The target is the divalent-cation tolerance protein CutA from a Gemmatimonadota bacterium.

Target sequence: MPIESRRSTAWWRRRQSPVPERSVRIVFVSGPDAETLQSMGRVLVEEGLAACVNVFPGITSVYRWEGETRVEPECMAMIKTTEGCVQAVRLRVADLHPYDVPEFVAVKVAEGSPAYLRWVRESVTDGSGDGEA

Starting antibody Fv, with VH and VL each numbered sequentially: VH: DVQLQESGPSLVKPSQTLSLTCSVTGDSITNKGWSWIRKFPGNRLEYMGYVTFSDYKRYNPSLKSRISITRDTSKNQYYLDLNSVTTEDTATYYCANSKGRYWGQGTLVTVSA VL: DIVLTQSPATLSVTPGNSVSLSCRASQSVLKLLHWYQQKSHESPRLLIKFTSYLASGIPSRFSGSGSGTDFTLSINSVETEDFGMYFCQQADKSPYTFGGGTKLEIK

The predicted pose of the binder on its target:
Amino acid sequence: MPIESRRSTAWWRRRQSPVPERSVRIVFVSGPDAETLQSMGRVLVEEGLAACVNVFPGITSVYRWEGETRVEPECMAMIKTTEGCVQAVRLRVADLHPYDVPEFVAVKVAEGSPAYLRWVRESVTDGSGDGEA
Amino acid sequence: DVQLQESGPSLVKPSQTLSLTCSVTGDSITNKGWSWIRKFPGNRLEYMGYVTFSDYKRYNPSLKSRISITRDTSKNQYYLDLNSVTTEDTATYYCANSKGRYWGQGTLVTVSA
Amino acid sequence: DIVLTQSPATLSVTPGNSVSLSCRASQSVLKLLHWYQQKSHESPRLLIKFTSYLASGIPSRFSGSGSGTDFTLSINSVETEDFGMYFCQQADKSPYTFGGGTKLEIK
């Protein structure tokens, strides 16, 4: 007998393809020094909130503040996680970060190697603390 | 304007469970992390553990088999349970937010027969 | 566990003079080292977070420095309200740990 999928199983298989909550996200968080971002990244990875955190030890932030153009040395963390974990990452970063309102920007990953993206999804726990209504 | 207050028994018998409540006012406990710390006679502080917004818990390994930190977001409270206490658990117990900015006044708990 | 060794155990100072308190970690805690003050019958009060960031409401006469294993809390021109216990705390590796404290007292 053919092992071909039926239409009812086809909708089931589409639901098992990348679910939006498991779509990979890259989050950028700036900070004052690489050591602080390194320690934050370790916590996020250990707690299953991120697959990987890359720390860029030197960036230059250029922005307008209070009518002046500012140029400040900073560092950047690039956090690889899933859509379902982004809120958890944001709240945990707020607890760990020295700034009261740290920069936190998430972007969708348009494409990447399937093996790498799968590894990211498998490395996070997705919604482990959202058991409360 | 955030305030924390510990409540619970001041005397607990050995082998029983020490149970404390931290009541939080002026802020919601839902999206933040919360800790328990104790101070022994002789001014030694011990970080007991914390609970995050997502119910992730991290306990001091020296207490891991005996400690539980839980929360009730509907009451804006979080809790410490320490099982099988001994006289060595006599200390002043503090609740605090995980960033350490806000602390309760502390409650002395004596473990004695 | 990371051991934090504070020195001296007691520091006597005349108000108006400046002091430095030491905290040494048994292994690197990067910059994740916080300082607390505790006066008699009070709860700990956060002074310095992340080695050098002044906590909200803390006077600018307090400052912190260091990295890795060696950290310093400095108080310029000590005031009478500054006497009490000072603790360092690391928040890099679990379990978080406190130092044994330095008592700052009037000379």
């Amino acid at each position: 007998m053919p092992i071909e999928s039926r239409r009812s199983t086809a909708w089931w298989r589409r639901r098992q393809s990348p679910v939006p909550e498991r779509s990979v996200r890259i989050v950028f968080v700036s900070g004052p020094d690489a050591e602080t971002l390194q320690s934050m990244g370790r916590v996020l990875v250990e707690e299953g909130l991120a697959a990987c955190v890359n720390v860029f030890p030197g960036i230059t932030s250029v922005y307008r503040w209070e009518g002046e153009t500012r140029v400040e040395p900073e560092c950047m963390a690039m956090i690889k996680t899933t859509e379902g974990c982004v809120q958890a990452v944001r709240l945990r970063v707020a607890d760990l970060h020295p700034y009261d309102v740290p920069e936190f920007v998430a972007v969708k990953v348009a494409e990447g190697s399937p093996a790498y993206l799968r590894w990211v999804r498998e490395s996070v726990t997705d919604g482990s603390g959202d058991g409360e209504a | 304007d955030v305030q924390l207050q510990e409540s619970g028994p001041s005397l607990v018998k050995p082998s029983q469970t020490l149970s404390l409540t931290c009541s939080v006012t002026g802020d919601s406990i839902t999206n933040k992390g919360w800790s328990w710390i104790r101070k022994f006679p002789g001014n030694r502080l011990e970080y007991m553990g914390y609970v995050t917004f997502s119910d992730y818990k991290r306990y001091n390994p020296s207490l891991k088999s005996r400690i539980s930190i839980t929360r009730d977001t509907s009451k804006n409270q979080y809790y410490l349970d320490l099982n099988s206490v001994t006289t060595e658990d006599t200390a002043t117990y503090y609740c605090a937010n995980s960033k350490g900015r806000y602390w309760g006044q502390g409650t002395l708990v004596t473990v004695s027969a | 566990d990371i051991v934090l060794t504070q020195s001296p155990a007691t520091l006597s100072v005349t108000p108006g003079n400046s002091v430095s308190l030491s905290c040494r970690a048994s292994q690197s805690v990067l910059k994740l080292l916080h300082w607390y003050q505790q006066k008699s019958h009070e709860s700990p009060r956060l002074l310095i977070k992340f080695t050098s960031y002044l906590a909200s409401g803390i006077p600018s006469r307090f400052s912190g420095s260091g990295s890795g294993t060696d950290f310093t809390l400095s108080i310029n021109s000590v005031e009478t309200e500054d006497f009490g216990m000072y603790f360092c705390q690391q928040a890099d590796k679990s379990p978080y740990t406190f130092g044994g404290g330095t008592k700052l007292e009037i000379k």

All structures here are modelled, and whether an edit strengthens binding, weakens it or leaves it alone is decided by calculation rather than measurement.

The first candidate carries VL Y53F and is predicted to stabilize the complex. In CDR-L2, Tyr53 rests against target Pro32, and phenylalanine keeps that contact while also reaching target Tyr99. Removing the hydroxyl plausibly suits this largely nonpolar patch. Although VH Tyr50 loses its packing against target Arg92, the candidate becomes the working design.

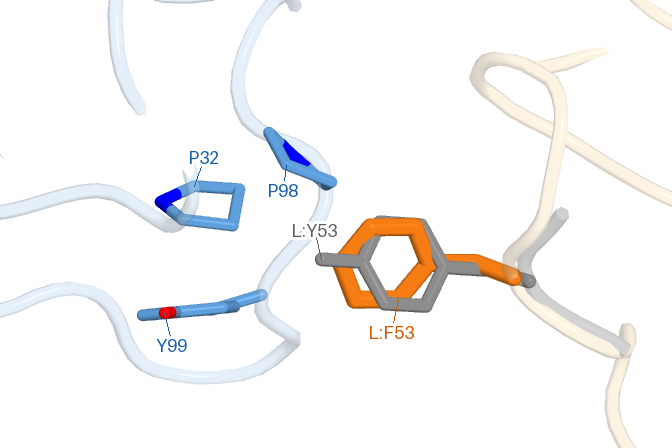
VL Y53F is shown with the old side chain in gray, the new one in orange, and target Pro32, Pro98 and Tyr99 in blue. The close-ups each come from a single predicted structure, whose polar contacts are dashed; the text follows the consensus of the predictions, so the two can differ.

With VL D92E in CDR-L3, predicted binding is essentially unchanged. Aspartate and glutamate both form a hydrogen bond to target Ser39, along with a salt bridge and a backbone hydrogen bond to target Arg42. The site appears to accept a carboxylate at either length, and the working design retains Asp92.

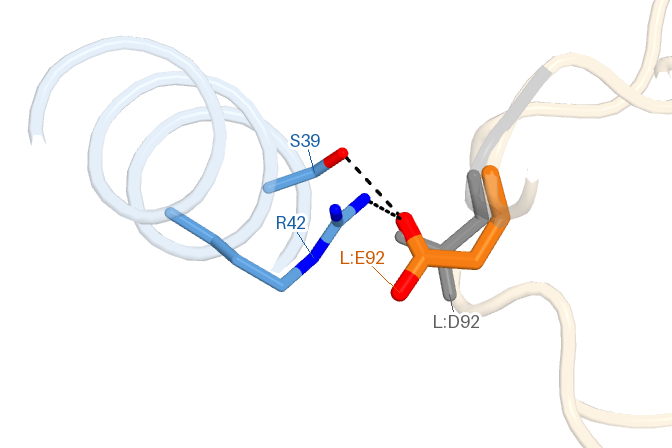
VL D92E is shown with target Ser39 and Arg42.

Combining VH Y56R in CDR-H2 with VL D92S is strongly disfavored by the calculation. The edits remove an aromatic ring lying against target Glu47 and Gly131 and the carboxylate paired with target Arg42. The candidate cannot be placed reliably on the target, so its new contacts are unknown, and either loss could be responsible.

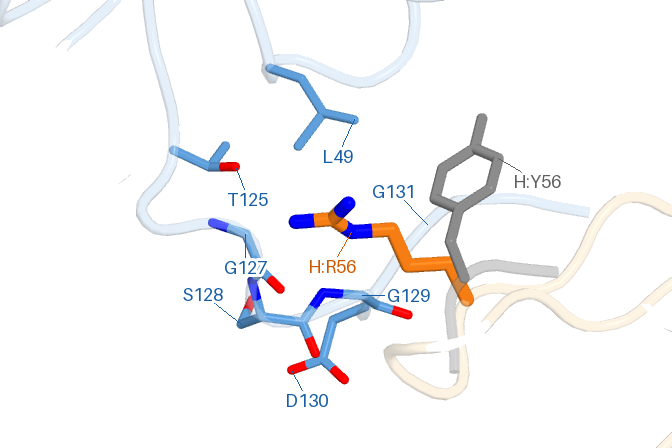
VH Y56R is overlaid on the working design's pose, with target Leu49, Thr125 and Gly127 through Gly131.

VH Y56D alone is expected to hurt binding. Aspartate gives up the tyrosine's contacts with target Glu47 and Gly131, instead meeting Ser128 and Gly129 in the target's C-terminal tail and hydrogen bonding to the Gly129 backbone. It also brings a negative charge close to target Asp130, while the salt bridge from VH Arg58 to target Glu46 disappears. Lost ring packing and charge repulsion probably outweigh the new tail contacts.

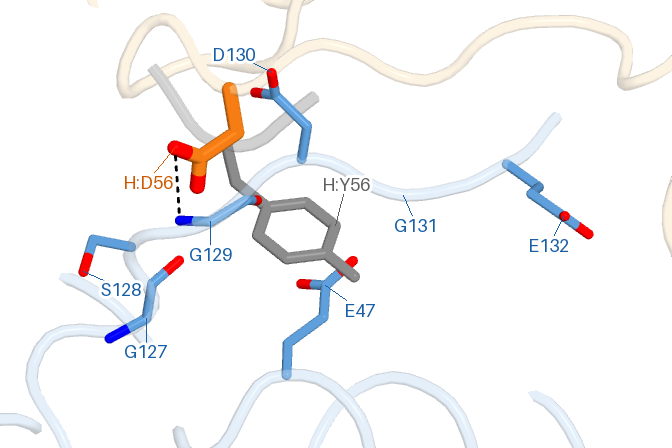
VH Y56D is shown with target Glu47 and Gly127 through Glu132.

The next candidate pairs VH W34F in CDR-H1 with VH R58K in CDR-H2, and predicted binding is improved. Neither residue at VH position 34 makes a persistent target contact. Lys58 trades the arginine's salt bridge with target Glu46 for contact with target Gly131 and Glu132. Elsewhere, VH Ser98, VL Phe50 and VL Phe53 gain contacts with target Asp95, Leu96 and Pro98, respectively, while VH Tyr50 and VH Phe53 lose interactions with target Arg92. The benefit may come from this broader adjustment and cannot be assigned to one edit. Both enter the working design.

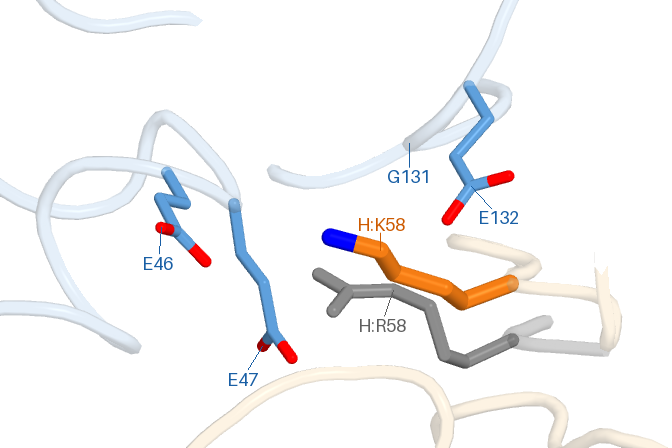
VH R58K is shown with target Glu46, Glu47, Gly131 and Glu132.

Together, VH S54L in CDR-H2 and VL K31S in CDR-L1 are predicted to destabilize the complex greatly. VH Leu54 touches target Gly127 but cannot supply the serine's hydrogen bond to its backbone. VL Ser31 gains a hydrogen bond to target Thr36 in place of the lysine's contact with target Glu35, and VL Phe50 separates from target Leu96. Losing a positive charge beside a glutamate may contribute, although the two effects are not separated.

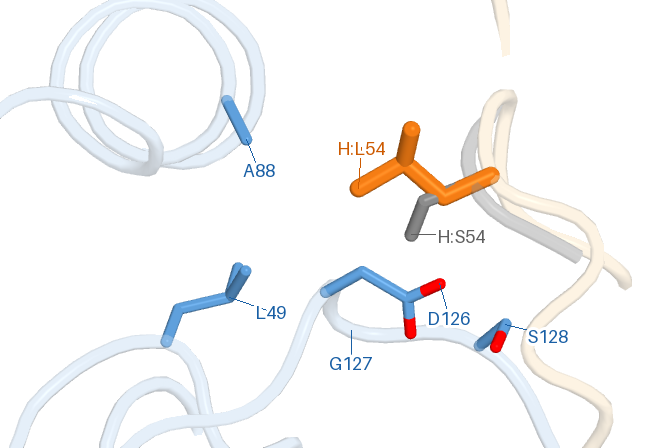
VH S54L is shown with target Leu49, Ala88 and Asp126 through Ser128.

When VH F53L in CDR-H2 accompanies VL F50L in CDR-L2, predicted binding is sharply reduced. In the working design, VH Phe53 covers target Ala88 and Leu91, and VL Phe50 sits among target Thr36, Leu96, His97 and Pro98. Leucine is also hydrophobic but lacks a broad, flat ring. Poorer shape matching is one possible cause, though no dependable arrangement of the complex emerges to test it.

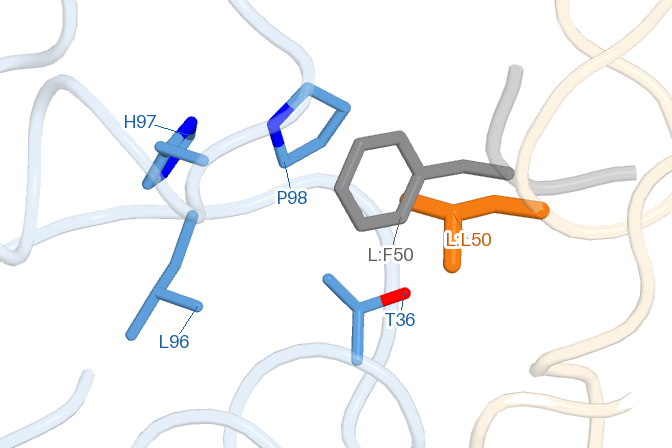
VL F50L is shown with target Thr36, Leu96, His97 and Pro98.

The calculation disfavors VH Y56L. Leucine still touches target Glu47 but loses the tyrosine's contact along the target tail from Gly127 to Gly131. Nearby, VH Tyr50 loses its hydrogen bond to target Glu47, and VH Thr52 parts from target Arg92. New hydrogen bonds from VH Ser98 and Lys99 to target Asp95 and His97 apparently do not make up for the smaller side chain.

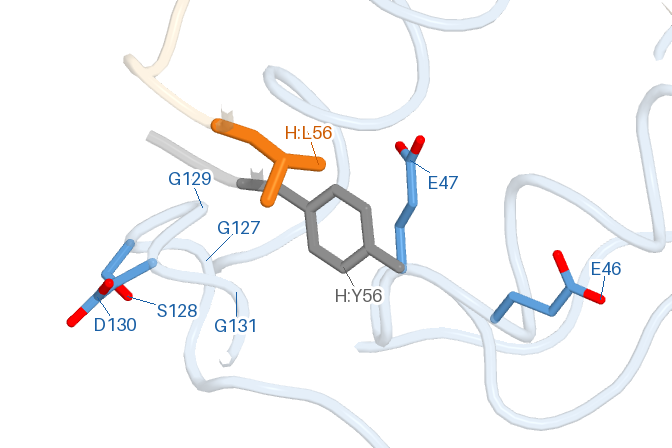
VH Y56L is shown with target Glu46, Glu47 and Gly127 through Gly131.

The adjacent edits VL D92Y and VL K93H are expected to hurt binding. Tyr92 lies against target Arg42 and preserves the backbone hydrogen bond, but the salt bridge and the hydrogen bond to target Ser39 are gone. His93 only grazes Arg42, where lysine had placed a like charge. Any relief from that repulsion seems too small to offset the missing carboxylate.

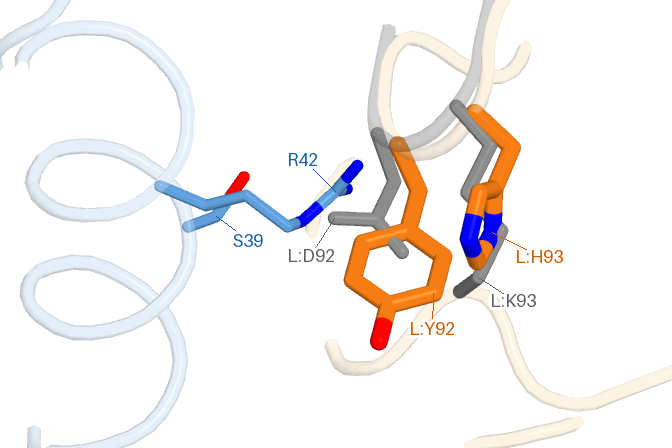
VL D92Y and VL K93H are shown with target Ser39 and Arg42.

A candidate bearing VH Y50W in CDR-H2 and VL F50Y is predicted to destabilize the complex severely. Tryptophan removes the hydroxyl with which VH Tyr50 can hydrogen bond to target Glu47, while the VL edit adds a hydroxyl to the ring beside target Leu96 and Pro98. Both side chains grow and might crowd the interface, but the modelled placement is too uncertain to identify a cause.

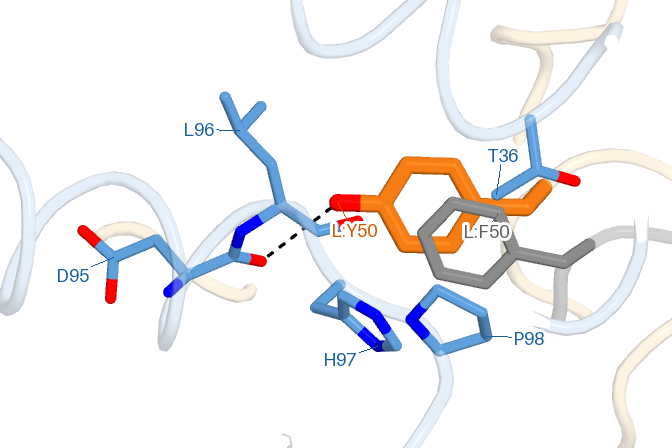
VL F50Y is shown with target Thr36 and Asp95 through Pro98.

With VL L30E in CDR-L1, predicted binding is greatly reduced. Both side chains contact target Glu35, so the edit puts a carboxylate against an acidic residue, and neighboring VL Lys31 loses its own contact with that glutamate. Electrostatic repulsion is the likely explanation.

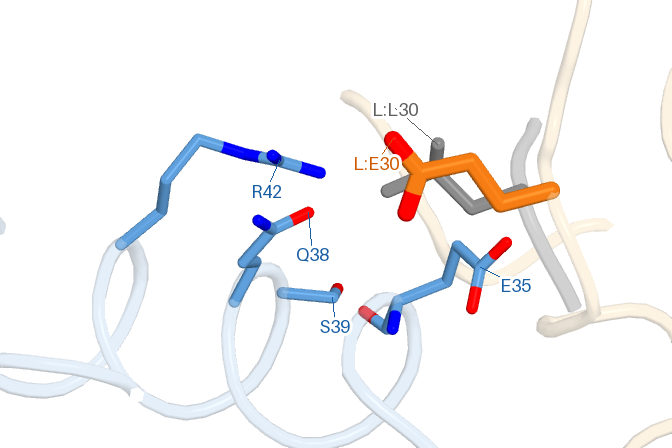
VL L30E is shown with target Glu35, Gln38, Ser39 and Arg42.

VH S54R together with the reversion VH K58R is disfavored by the calculation. Arg54 keeps a hydrogen bond to the target Gly127 backbone, reaches target Leu49 and Ala88, and adds a main-chain hydrogen bond with target Gly129. Arg58 recovers the salt bridge to target Glu46 at the expense of the lysine's tail contacts, and VH Thr52 loses touch with target Arg92. With gains as well as losses, the contacts do not clearly explain the result.

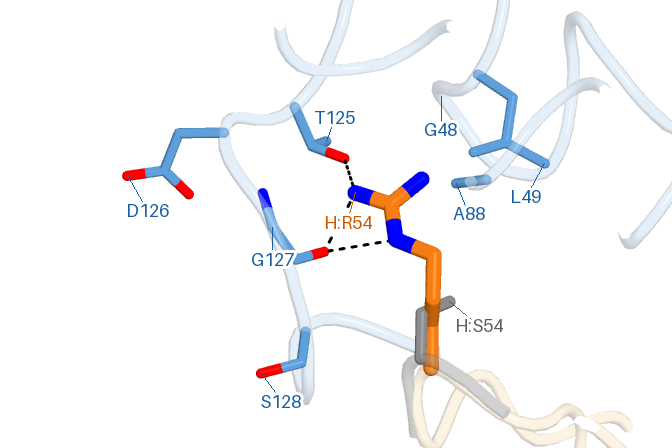
VH S54R is shown with target Gly48, Leu49, Ala88 and Thr125 through Ser128.

On its own, VL F50I is expected to hurt binding substantially. Isoleucine retains contact with target Thr36 and Pro98 but no longer reaches Leu96 or His97, and VH Thr52 again parts from target Arg92. Hydrophobicity alone appears insufficient here, since a branched side chain does not cover the same surface as the phenyl ring.

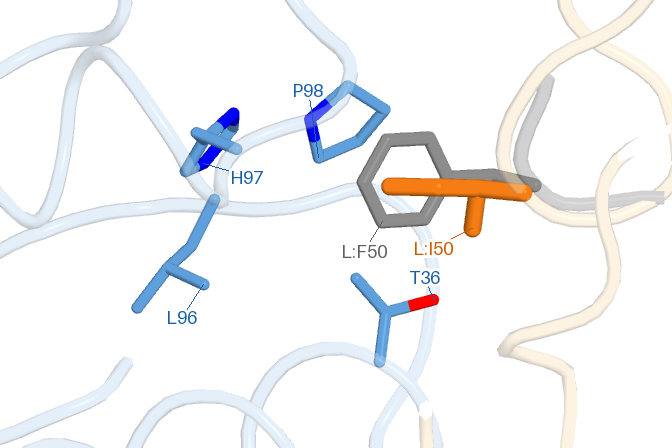
VL F50I is shown with target Thr36, Leu96, His97 and Pro98.

VL F53S is predicted to destabilize the complex. The phenylalanine spans target Pro32, Pro98 and Tyr99, whereas serine makes no lasting contact, and VL Phe50 also loses target Leu96. This suggests that the position needs enough nonpolar bulk to reach the proline-containing patch.

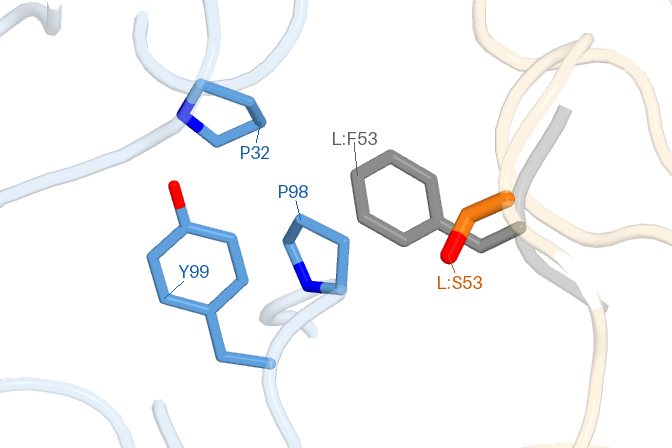
VL F53S is shown with target Pro32, Pro98 and Tyr99.

For the CDR-H2 pair VH Y56F and VH K57T, predicted binding is reduced. Phe56 keeps only the contact with target Glu47, and Thr57 lacks the main-chain hydrogen bonds that Lys57 makes with target Gly129 and Gly131. Release of the target tail may account for the decline, although either edit could cause it and such a glycine-rich segment may be flexible.

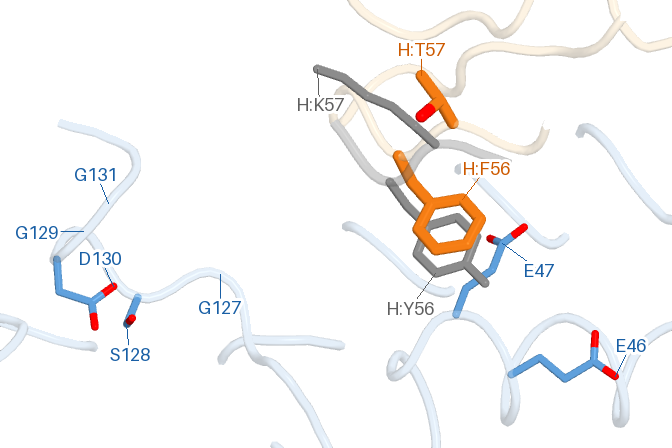
VH Y56F and VH K57T are shown with target Glu46, Glu47 and Gly127 through Gly131.

The calculation strongly disfavors VL F50Q. Glutamine hydrogen bonds to the backbone of target Leu96 and stays against Pro98, but loses target Thr36 and His97. The polar bond seems a poor substitute for broad aromatic packing, in keeping with the isoleucine result.

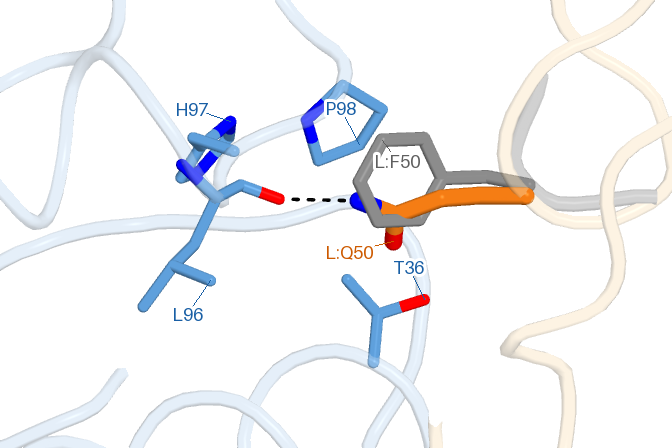
VL F50Q is shown with target Thr36, Leu96, His97 and Pro98.

VH F53M combined with VL F53I is expected to help binding. VH Met53 gives up target Ala88, keeps Leu91 and extends to Arg92 and Asp95, perhaps because a flexible chain follows this helix more readily than a ring. VL Ile53 keeps target Pro98 but loses Pro32 and Tyr99. Hydrogen bonds appear from the VH Gly33 backbone to target Asp95 and from VH Lys99 to the target His97 backbone, while VL Phe50 loses target Leu96. Neither edit is tested alone, and both join the working design.

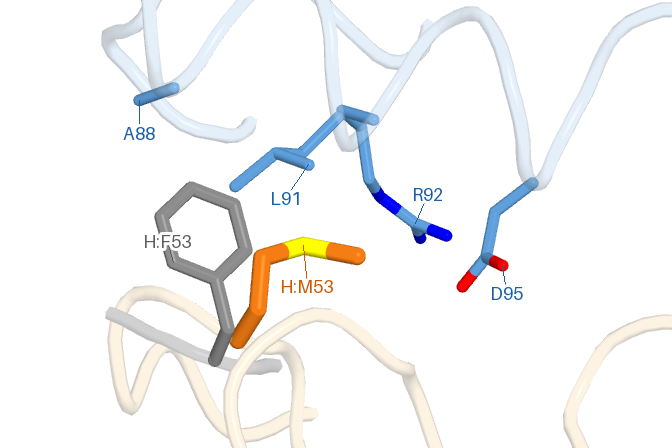
VH F53M is shown with target Ala88, Leu91, Arg92 and Asp95.

This candidate is the best overall, with predicted binding greatly improved over the start and an interface modelled with moderate confidence. It differs from the starting Fv by VH W34F, VH F53M, VH R58K and VL Y53I.

Final sequence: VH: DVQLQESGPSLVKPSQTLSLTCSVTGDSITNKGFSWIRKFPGNRLEYMGYVTMSDYKKYNPSLKSRISITRDTSKNQYYLDLNSVTTEDTATYYCANSKGRYWGQGTLVTVSA VL: DIVLTQSPATLSVTPGNSVSLSCRASQSVLKLLHWYQQKSHESPRLLIKFTSILASGIPSRFSGSGSGTDFTLSINSVETEDFGMYFCQQADKSPYTFGGGTKLEIK

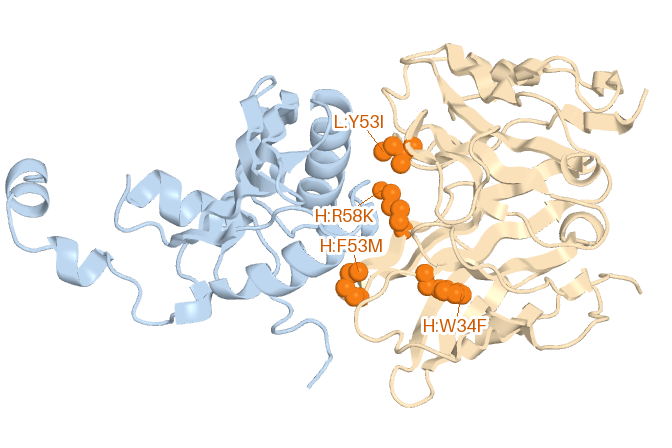
The final complex is shown with the target in pale blue, the binder in pale orange, and side chains that differ from the start as orange spheres.

Against CutA, the predictions favor nonpolar coverage of the patch around target Pro98. The clearest preference is for phenylalanine at VL position 50, supported by a hydrophobic residue such as phenylalanine or isoleucine at VL position 53. Target Ser39 and Arg42 are best served by aspartate or glutamate at VL position 92, and target Glu35 by leucine rather than an acid at VL position 30.

On the VH side, the favored design sets Met53 along target Leu91, Arg92 and Asp95, with VH Gly33 and Lys99 supplying hydrogen bonds nearby. It keeps VH Tyr50 and Tyr56 beside target Glu47 and retains VH Ser54 and Lys57. Of these preferences, only that for Tyr56 rests on single edits, and VH Phe34, Met53 and Lys58 are supported only as members of pairs.

The predictions argue against placing acids beside target Glu35 or Asp130, replacing the rings of VL Phe50 or VH Tyr56, shrinking VL position 53 to a small polar residue, and, on the evidence of paired edits, removing the charge at VL position 92. An added hydrogen bond or salt bridge is not by itself expected to help when established packing is lost.